Interviewer: The target is a bacterial Pleckstrin homology domain-containing protein from Actinomycetes.

Its sequence: MIDFSNGSVFKLNPASPQELGPEVGPLLVPGEQVVACFKAMRDFVVFTDKRLIAVNVQGMTGSKKDFTSLPYSKVQAFSIETAGTFDLDAELDLWFSGLGKVRLEFKGNADIRGLGQMIAGYVL

The starting nanobody, numbered sequentially along the chain: EVQLVESGGGLVQPGGSLRLSCAASGFTFSLYIMSWVRQAPGKGLEWVSYIAPLGWWTNYADSVKGRFTISRDNSKNTLYLQMNSLRAEDTASYYCARRSRRELTYDVWGQGTLVTVSS

Computed backbone of the complex, before any changes:
Amino acid sequence: MIDFSNGSVFKLNPASPQELGPEVGPLLVPGEQVVACFKAMRDFVVFTDKRLIAVNVQGMTGSKKDFTSLPYSKVQAFSIETAGTFDLDAELDLWFSGLGKVRLEFKGNADIRGLGQMIAGYVL
Amino acid sequence: EVQLVESGGGLVQPGGSLRLSCAASGFTFSLYIMSWVRQAPGKGLEWVSYIAPLGWWTNYADSVKGRFTISRDNSKNTLYLQMNSLRAEDTASYYCARRSRRELTYDVWGQGTLVTVSS
């Protein structure tokens, strides 16, 4: 569940198409395509060509899921922070007018500049 | 001038392989989802595969999954389709297509390259 009041934070690793459950496909509009997926424990962040979808997996069995859509058309500002010499994580912040900030942290050798360029292409 | 130019088509025996290429020019290639779409003789268009702008995500039609591999080289502005274990039903004109970033449609198409799978 995204908490805009406290600046939601996700600790993400890349996820493969096989790890993404069948529930996301039916939520996409006709023609909408996934462009990237990242995972934090059981949760997912799915980037499409229209929006970011935060998937929060709930309950002991994981049978309940929460899907929050964050359209690129509603991003007011975004920022990227590259990993430093001693930092393991790169960051992407997305600011939604009237709602707040979502922070995504990417572990490992994520191509944050490439991600920033891709997001800019959808936001601008 | 925005252009997509396919190459690599030809005649191949069943079970064979081909690699298609699509050279892109006139736009920032790395910002676009790219797709392969094919049209068998006398049939409608069939979506084959797409690849995300940075190559991080791919998807395939069930009919080609496990046999075809889409890839891209953004430094060379080139899209590829590696086709293995070809079958007669793969005979088609193969088109490279650019996904619109504003609409959920394809806005630029190549001229196509013919693949014929026959004994």

Designer: Every structure and outcome here is a computed prediction, with no lab measurement behind it.

Interviewer: Would Y50M/Y106R hurt the binder's grip on the target?

Designer: Yes, predicted binding is far weaker. The binder's Y50, in CDR2, rests against target Q33 and V34 and hydrogen-bonds to the V34 backbone, while Y106 in CDR3 only grazes Q33. Methionine has neither ring nor hydroxyl, which may matter, but the variant cannot be placed reliably.

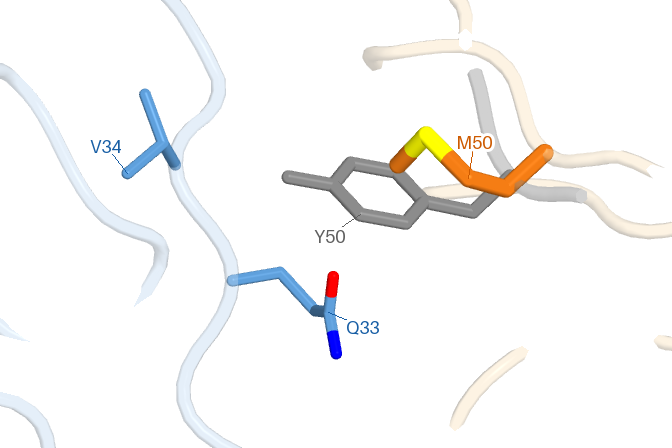
Y50M beside target Q33 and V34, with the old side chain gray, the new one orange and target residues blue. Here and below, any dashes link polar atoms that lie close in one sampled model; the text goes by what most predictions agree on, which may be fewer bonds.

Interviewer: Does Y50E/T58L/R102L retain, exceed or fall short of the starting design's binding?

Designer: It is predicted to fall far short, with no dependable binding position. Glutamate replaces Y50's ring with a negative charge. The binder's T58 only brushes target P17, and R102 bonds to target K50 through its own backbone, which leucine could also do. That makes Y50E my main suspect.

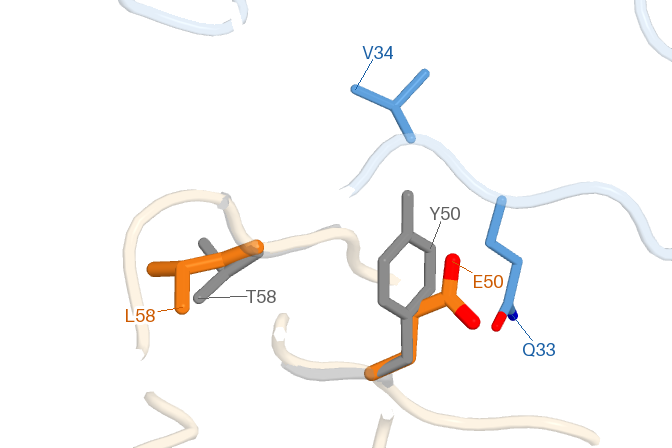
Y50E/T58L near target Q33 and V34, laid onto the earlier design's pose.

Interviewer: Suppose L54I/T58G/L104F were introduced. What would happen?

Designer: Binding would probably weaken sharply. The binder's L54 lies against target G114 in a helix, and L104 against loop residues G31, E32 and K50. A different branch point or a bulkier ring might spoil those fits, and glycine could loosen CDR2, but the modelled complex is too uncertain to tell.

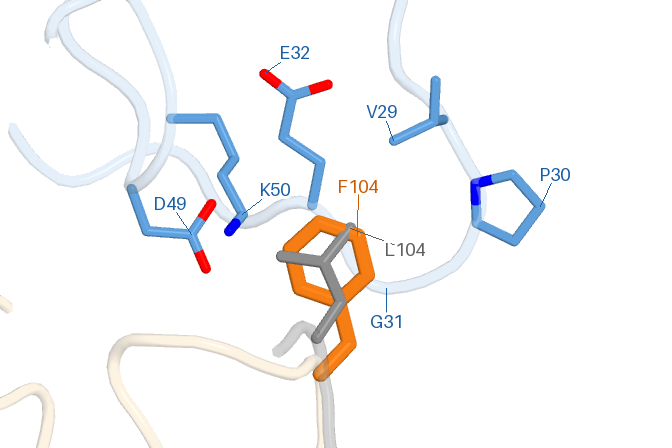
L104F among target G31, E32, D49 and K50.

Interviewer: Does L31F/R99G make the binder stickier?

Designer: No, far less sticky in the prediction, with no settled placement. L31 in CDR1 touches target Q117, while R99 in CDR3 leans on target G31 and hydrogen-bonds to its backbone. Glycine leaves no side chain for that bond, though the larger ring at 31 could also contribute.

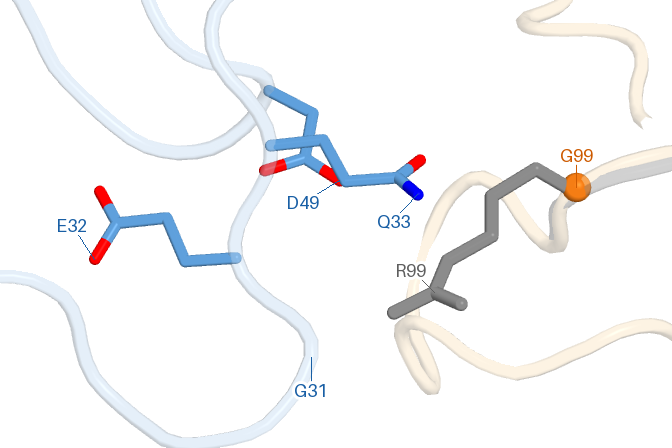
R99G near target G31, Q33 and D49, laid onto the earlier design's pose.

Interviewer: Would I33M/W57M hurt its grip?

Designer: Yes, the predicted loss is large. The binder's W57 spans target S16, P17, L20 and V34 through C37, and I33 sits against Q33, V35 and D49. The new contacts are uncertain, but flexible methionine probably cannot cover what a broad, rigid tryptophan does.

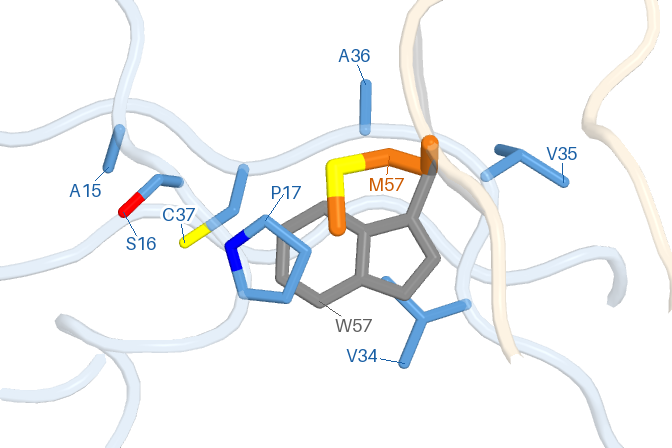
W57M near target P17 and V34 through C37, laid onto the earlier design's pose.

Interviewer: How does M34I/W56M compare with the starting design?

Designer: It exceeds it in predicted binding and becomes the running best. Binder position 34 makes no steady target contact either way. W56 touches target D111 and L115, whereas M56 touches A36 and L115, so a slimmer chain may settle better between strand and helix. The binder's R101 also trades its hydrogen bond to the target's G121 backbone for contact with Y122. Neither swap can take sole credit.

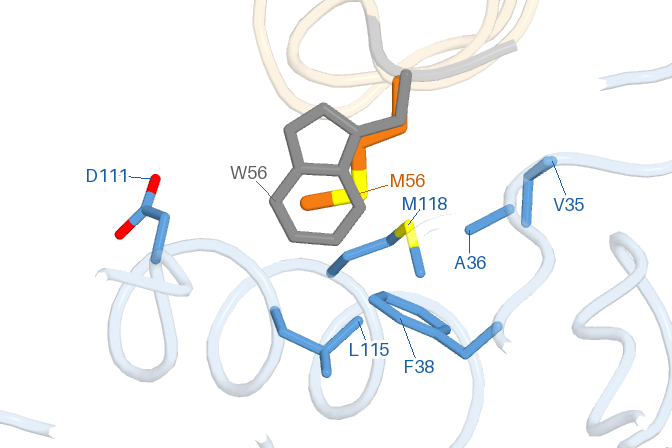
W56M among target A36, D111, L115 and M118.

Interviewer: Suppose L31I/I34M/M56L went into that running best. What then?

Designer: Binding would likely drop a long way. The binder's I31 still meets target Q117, but L56 keeps only A36 and loses L115, and R101 loses target Y122. Leucine may lack methionine's reach across that gap. Reverting position 34 could also matter, through the nanobody's own core.

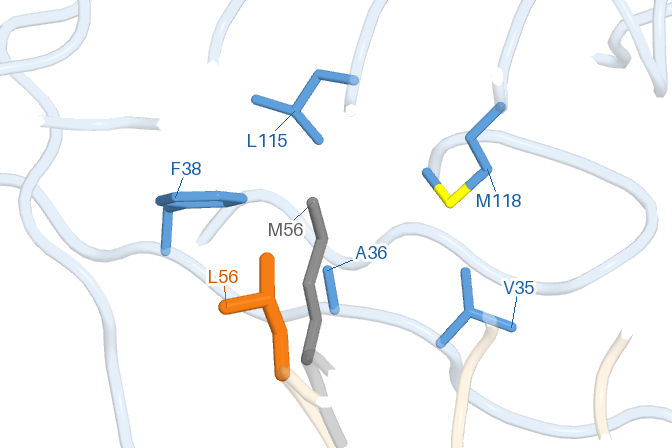
M56L near target A36, L115 and M118.

Interviewer: Does L31Y/I33K/Y50D make it stickier?

Designer: No, it is predicted to be far less sticky, and its position on the target is unresolved. Lysine at binder position 33 might pair with target D49, but would also put a charge against nonpolar V35. Aspartate is much shorter than Y50, and tyrosine adds bulk by target Q117.

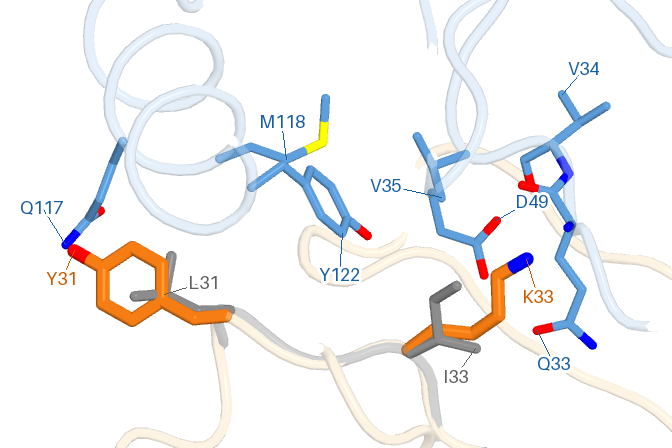
I33K/L31Y near target V35, D49 and Q117, laid onto the earlier design's pose.

Interviewer: Would Y50F/L54F/R99F hurt its grip?

Designer: Yes, severely, according to the prediction, which finds no reliable arrangement. Phenylalanine keeps Y50's ring but cannot hydrogen-bond to the target's V34 backbone, nor replace R99's bond to the G31 backbone. Losing both is a plausible cause, as is crowding target G114 at position 54.

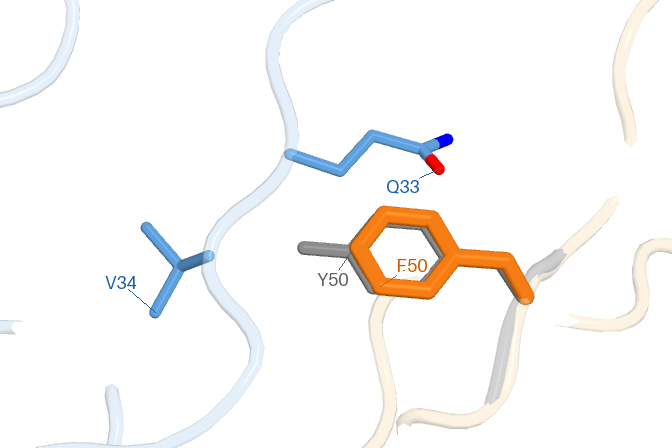
Y50F beside target Q33 and V34, laid onto the earlier design's pose.

Interviewer: Where does I33K/W57F/L104Y stand against the running best?

Designer: Far short in predicted binding. It puts a charge by target V35, shrinks the ring covering P17 and the V35 strand, and enlarges the side chain facing G31, E32 and K50. Without a trustworthy structure, I cannot separate these effects.

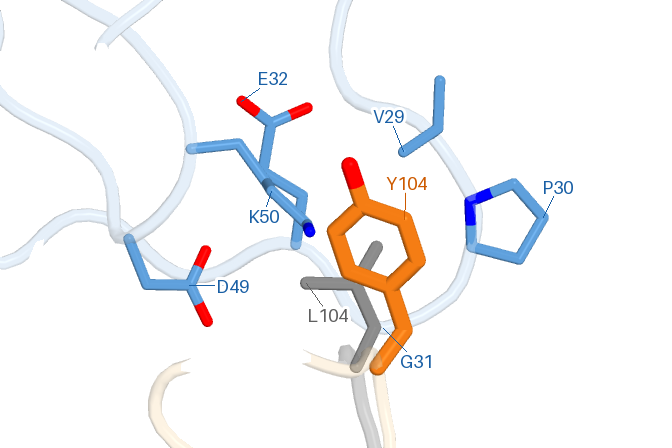
L104Y near target G31, E32 and K50, laid onto the earlier design's pose.

Interviewer: Suppose W57Q/R101H were introduced. What would happen?

Designer: Binding would probably weaken. The binder's Q57 holds only target P17 and V35. H101 keeps the contacts with target G121 and Y122 and adds a hydrogen bond to the G121 backbone, while R99 gives up resting on G31 and gains a salt bridge with target D49. Those polar gains apparently do not repay the lost tryptophan surface.

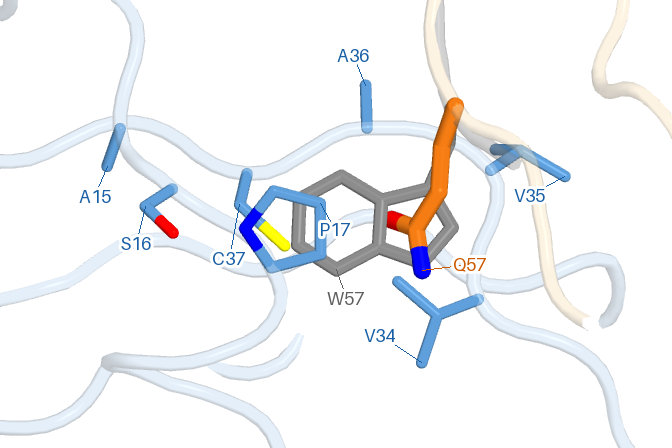
W57Q near target P17 and V34 through C37.

Interviewer: Does R99Y/R101G/L104Y make it stickier?

Designer: No, far less sticky as modelled, with no clear docking position. Glycine removes the side chain that meets target G121 and Y122. The tyrosines may crowd the target's G31 loop, and CDR3 loses positive charge near acidic E32 and D49.

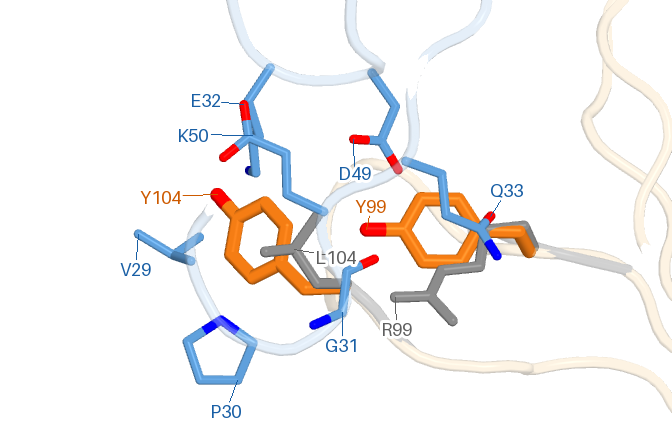
L104Y/R99Y near target G31, E32 and D49, laid onto the earlier design's pose.

Interviewer: Would R99K/R101P/E103K hurt its grip?

Designer: No, predicted binding improves, making this the running best. The binder's K99 keeps the bond to the target's G31 backbone, touches and hydrogen-bonds to Q33, and forms a salt bridge with D49. P101 retains target Y122 and may stiffen CDR3. E103 only skims target K50, and K103 has no steady contact. R102 loses its backbone bond to K50 and now bonds to the target's L124 backbone. K99's polar network is the likeliest explanation, though the swaps come together.

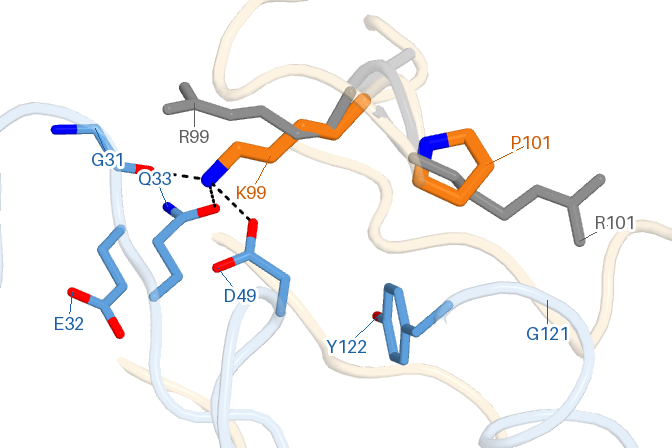
R99K/R101P with target G31, Q33, D49 and Y122.

Interviewer: Does R102V/Y106T retain, exceed or fall short of that?

Designer: The prediction puts it far short. The binder's V102 regains the backbone bond to target K50 but gives up arginine's bond to L124, and T106 loses tyrosine's faint touch on target Q33. These modest contact changes do not fully explain so large a drop.

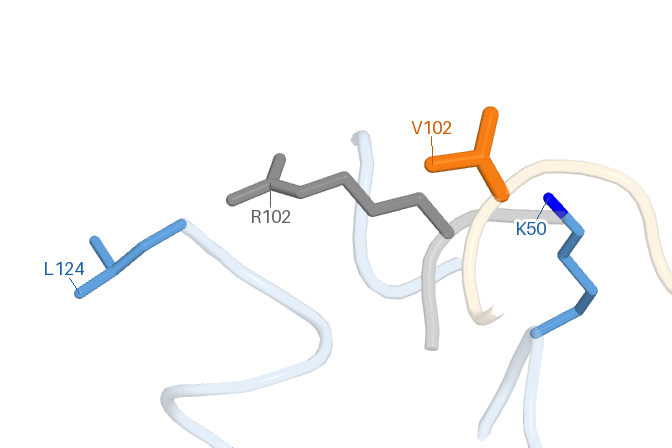
R102V with target K50 and L124.

Interviewer: Suppose Y50Q/A52V/L104F were introduced. What then?

Designer: Binding would probably weaken greatly, and the placement becomes unreliable. Glutamine can hydrogen-bond but lacks the ring that Y50 lays on target Q33. Valine adds bulk where the binder's small A52 already touches target V35, and phenylalanine may not fit leucine's spot by the G31 loop.

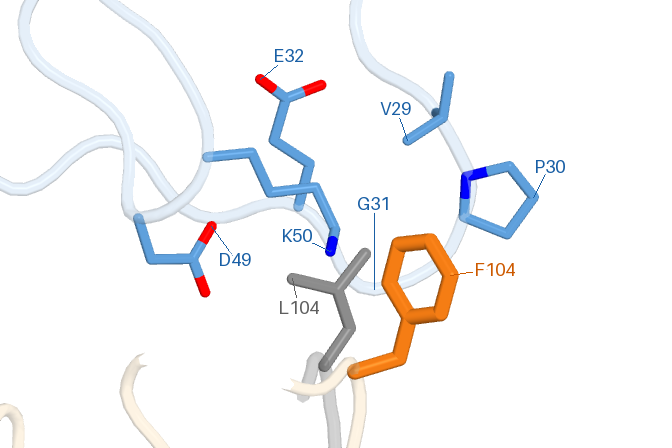
L104F among target G31, E32, D49 and K50.

Interviewer: Does A52M/W57L/P101W make it stickier?

Designer: No, predicted binding is far weaker, with no convincing complex. Methionine may crowd target V35, leucine offers less surface than W57 to P17 and the strand, and tryptophan replaces compact proline beside target Y122.

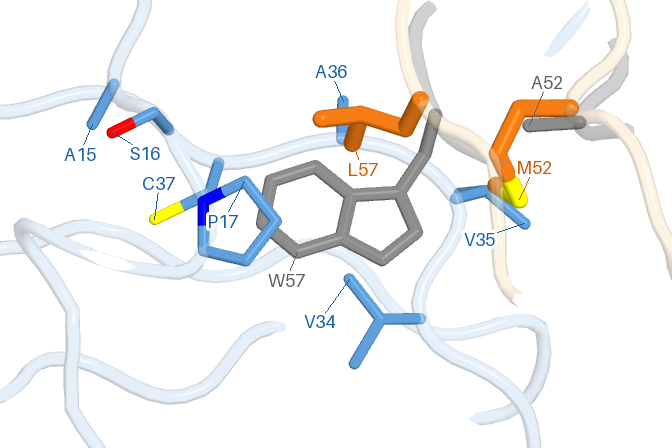
W57L/A52M near target P17, V35 and C37, laid onto the earlier design's pose.

Interviewer: Which design is best overall?

Designer: The one carrying M34I/W56M and R99K/R101P/E103K, predicted to bind far better than the start and with a confidently modelled interface.

Its sequence: EVQLVESGGGLVQPGGSLRLSCAASGFTFSLYIISWVRQAPGKGLEWVSYIAPLGMWTNYADSVKGRFTISRDNSKNTLYLQMNSLRAEDTASYYCARKSPRKLTYDVWGQGTLVTVSS

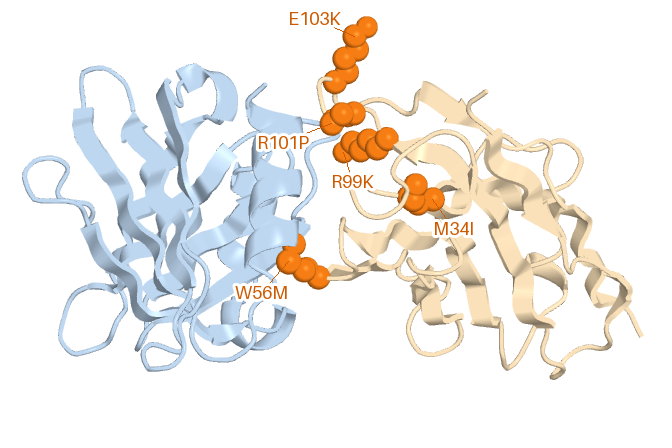
The final complex, with the target pale blue, the binder pale orange and side chains that differ from the start as orange spheres.

Interviewer: What does this target want from a binder?

Designer: The predictions favor a closely fitted, largely nonpolar CDR2 over the target's V35 strand and neighboring helices. That means broad tryptophan at binder position 57, slender methionine at 56 reaching target A36, L115 and M118, small alanine at 52, and tyrosine at 50 bonding to the V34 backbone. Aliphatic L31, I33, L54 and L104 fill out the binder's contact surface.

In CDR3, they favor lysine at 99 for target G31, Q33 and D49, proline at 101 against Y122, and arginine at 102 reaching L124.

They argue against shrinking W57, replacing Y50, putting a charge at 33, removing the positive charge at 99, or adding bulk at 52 or 104. Every variant combines several swaps, so each preference remains an inference.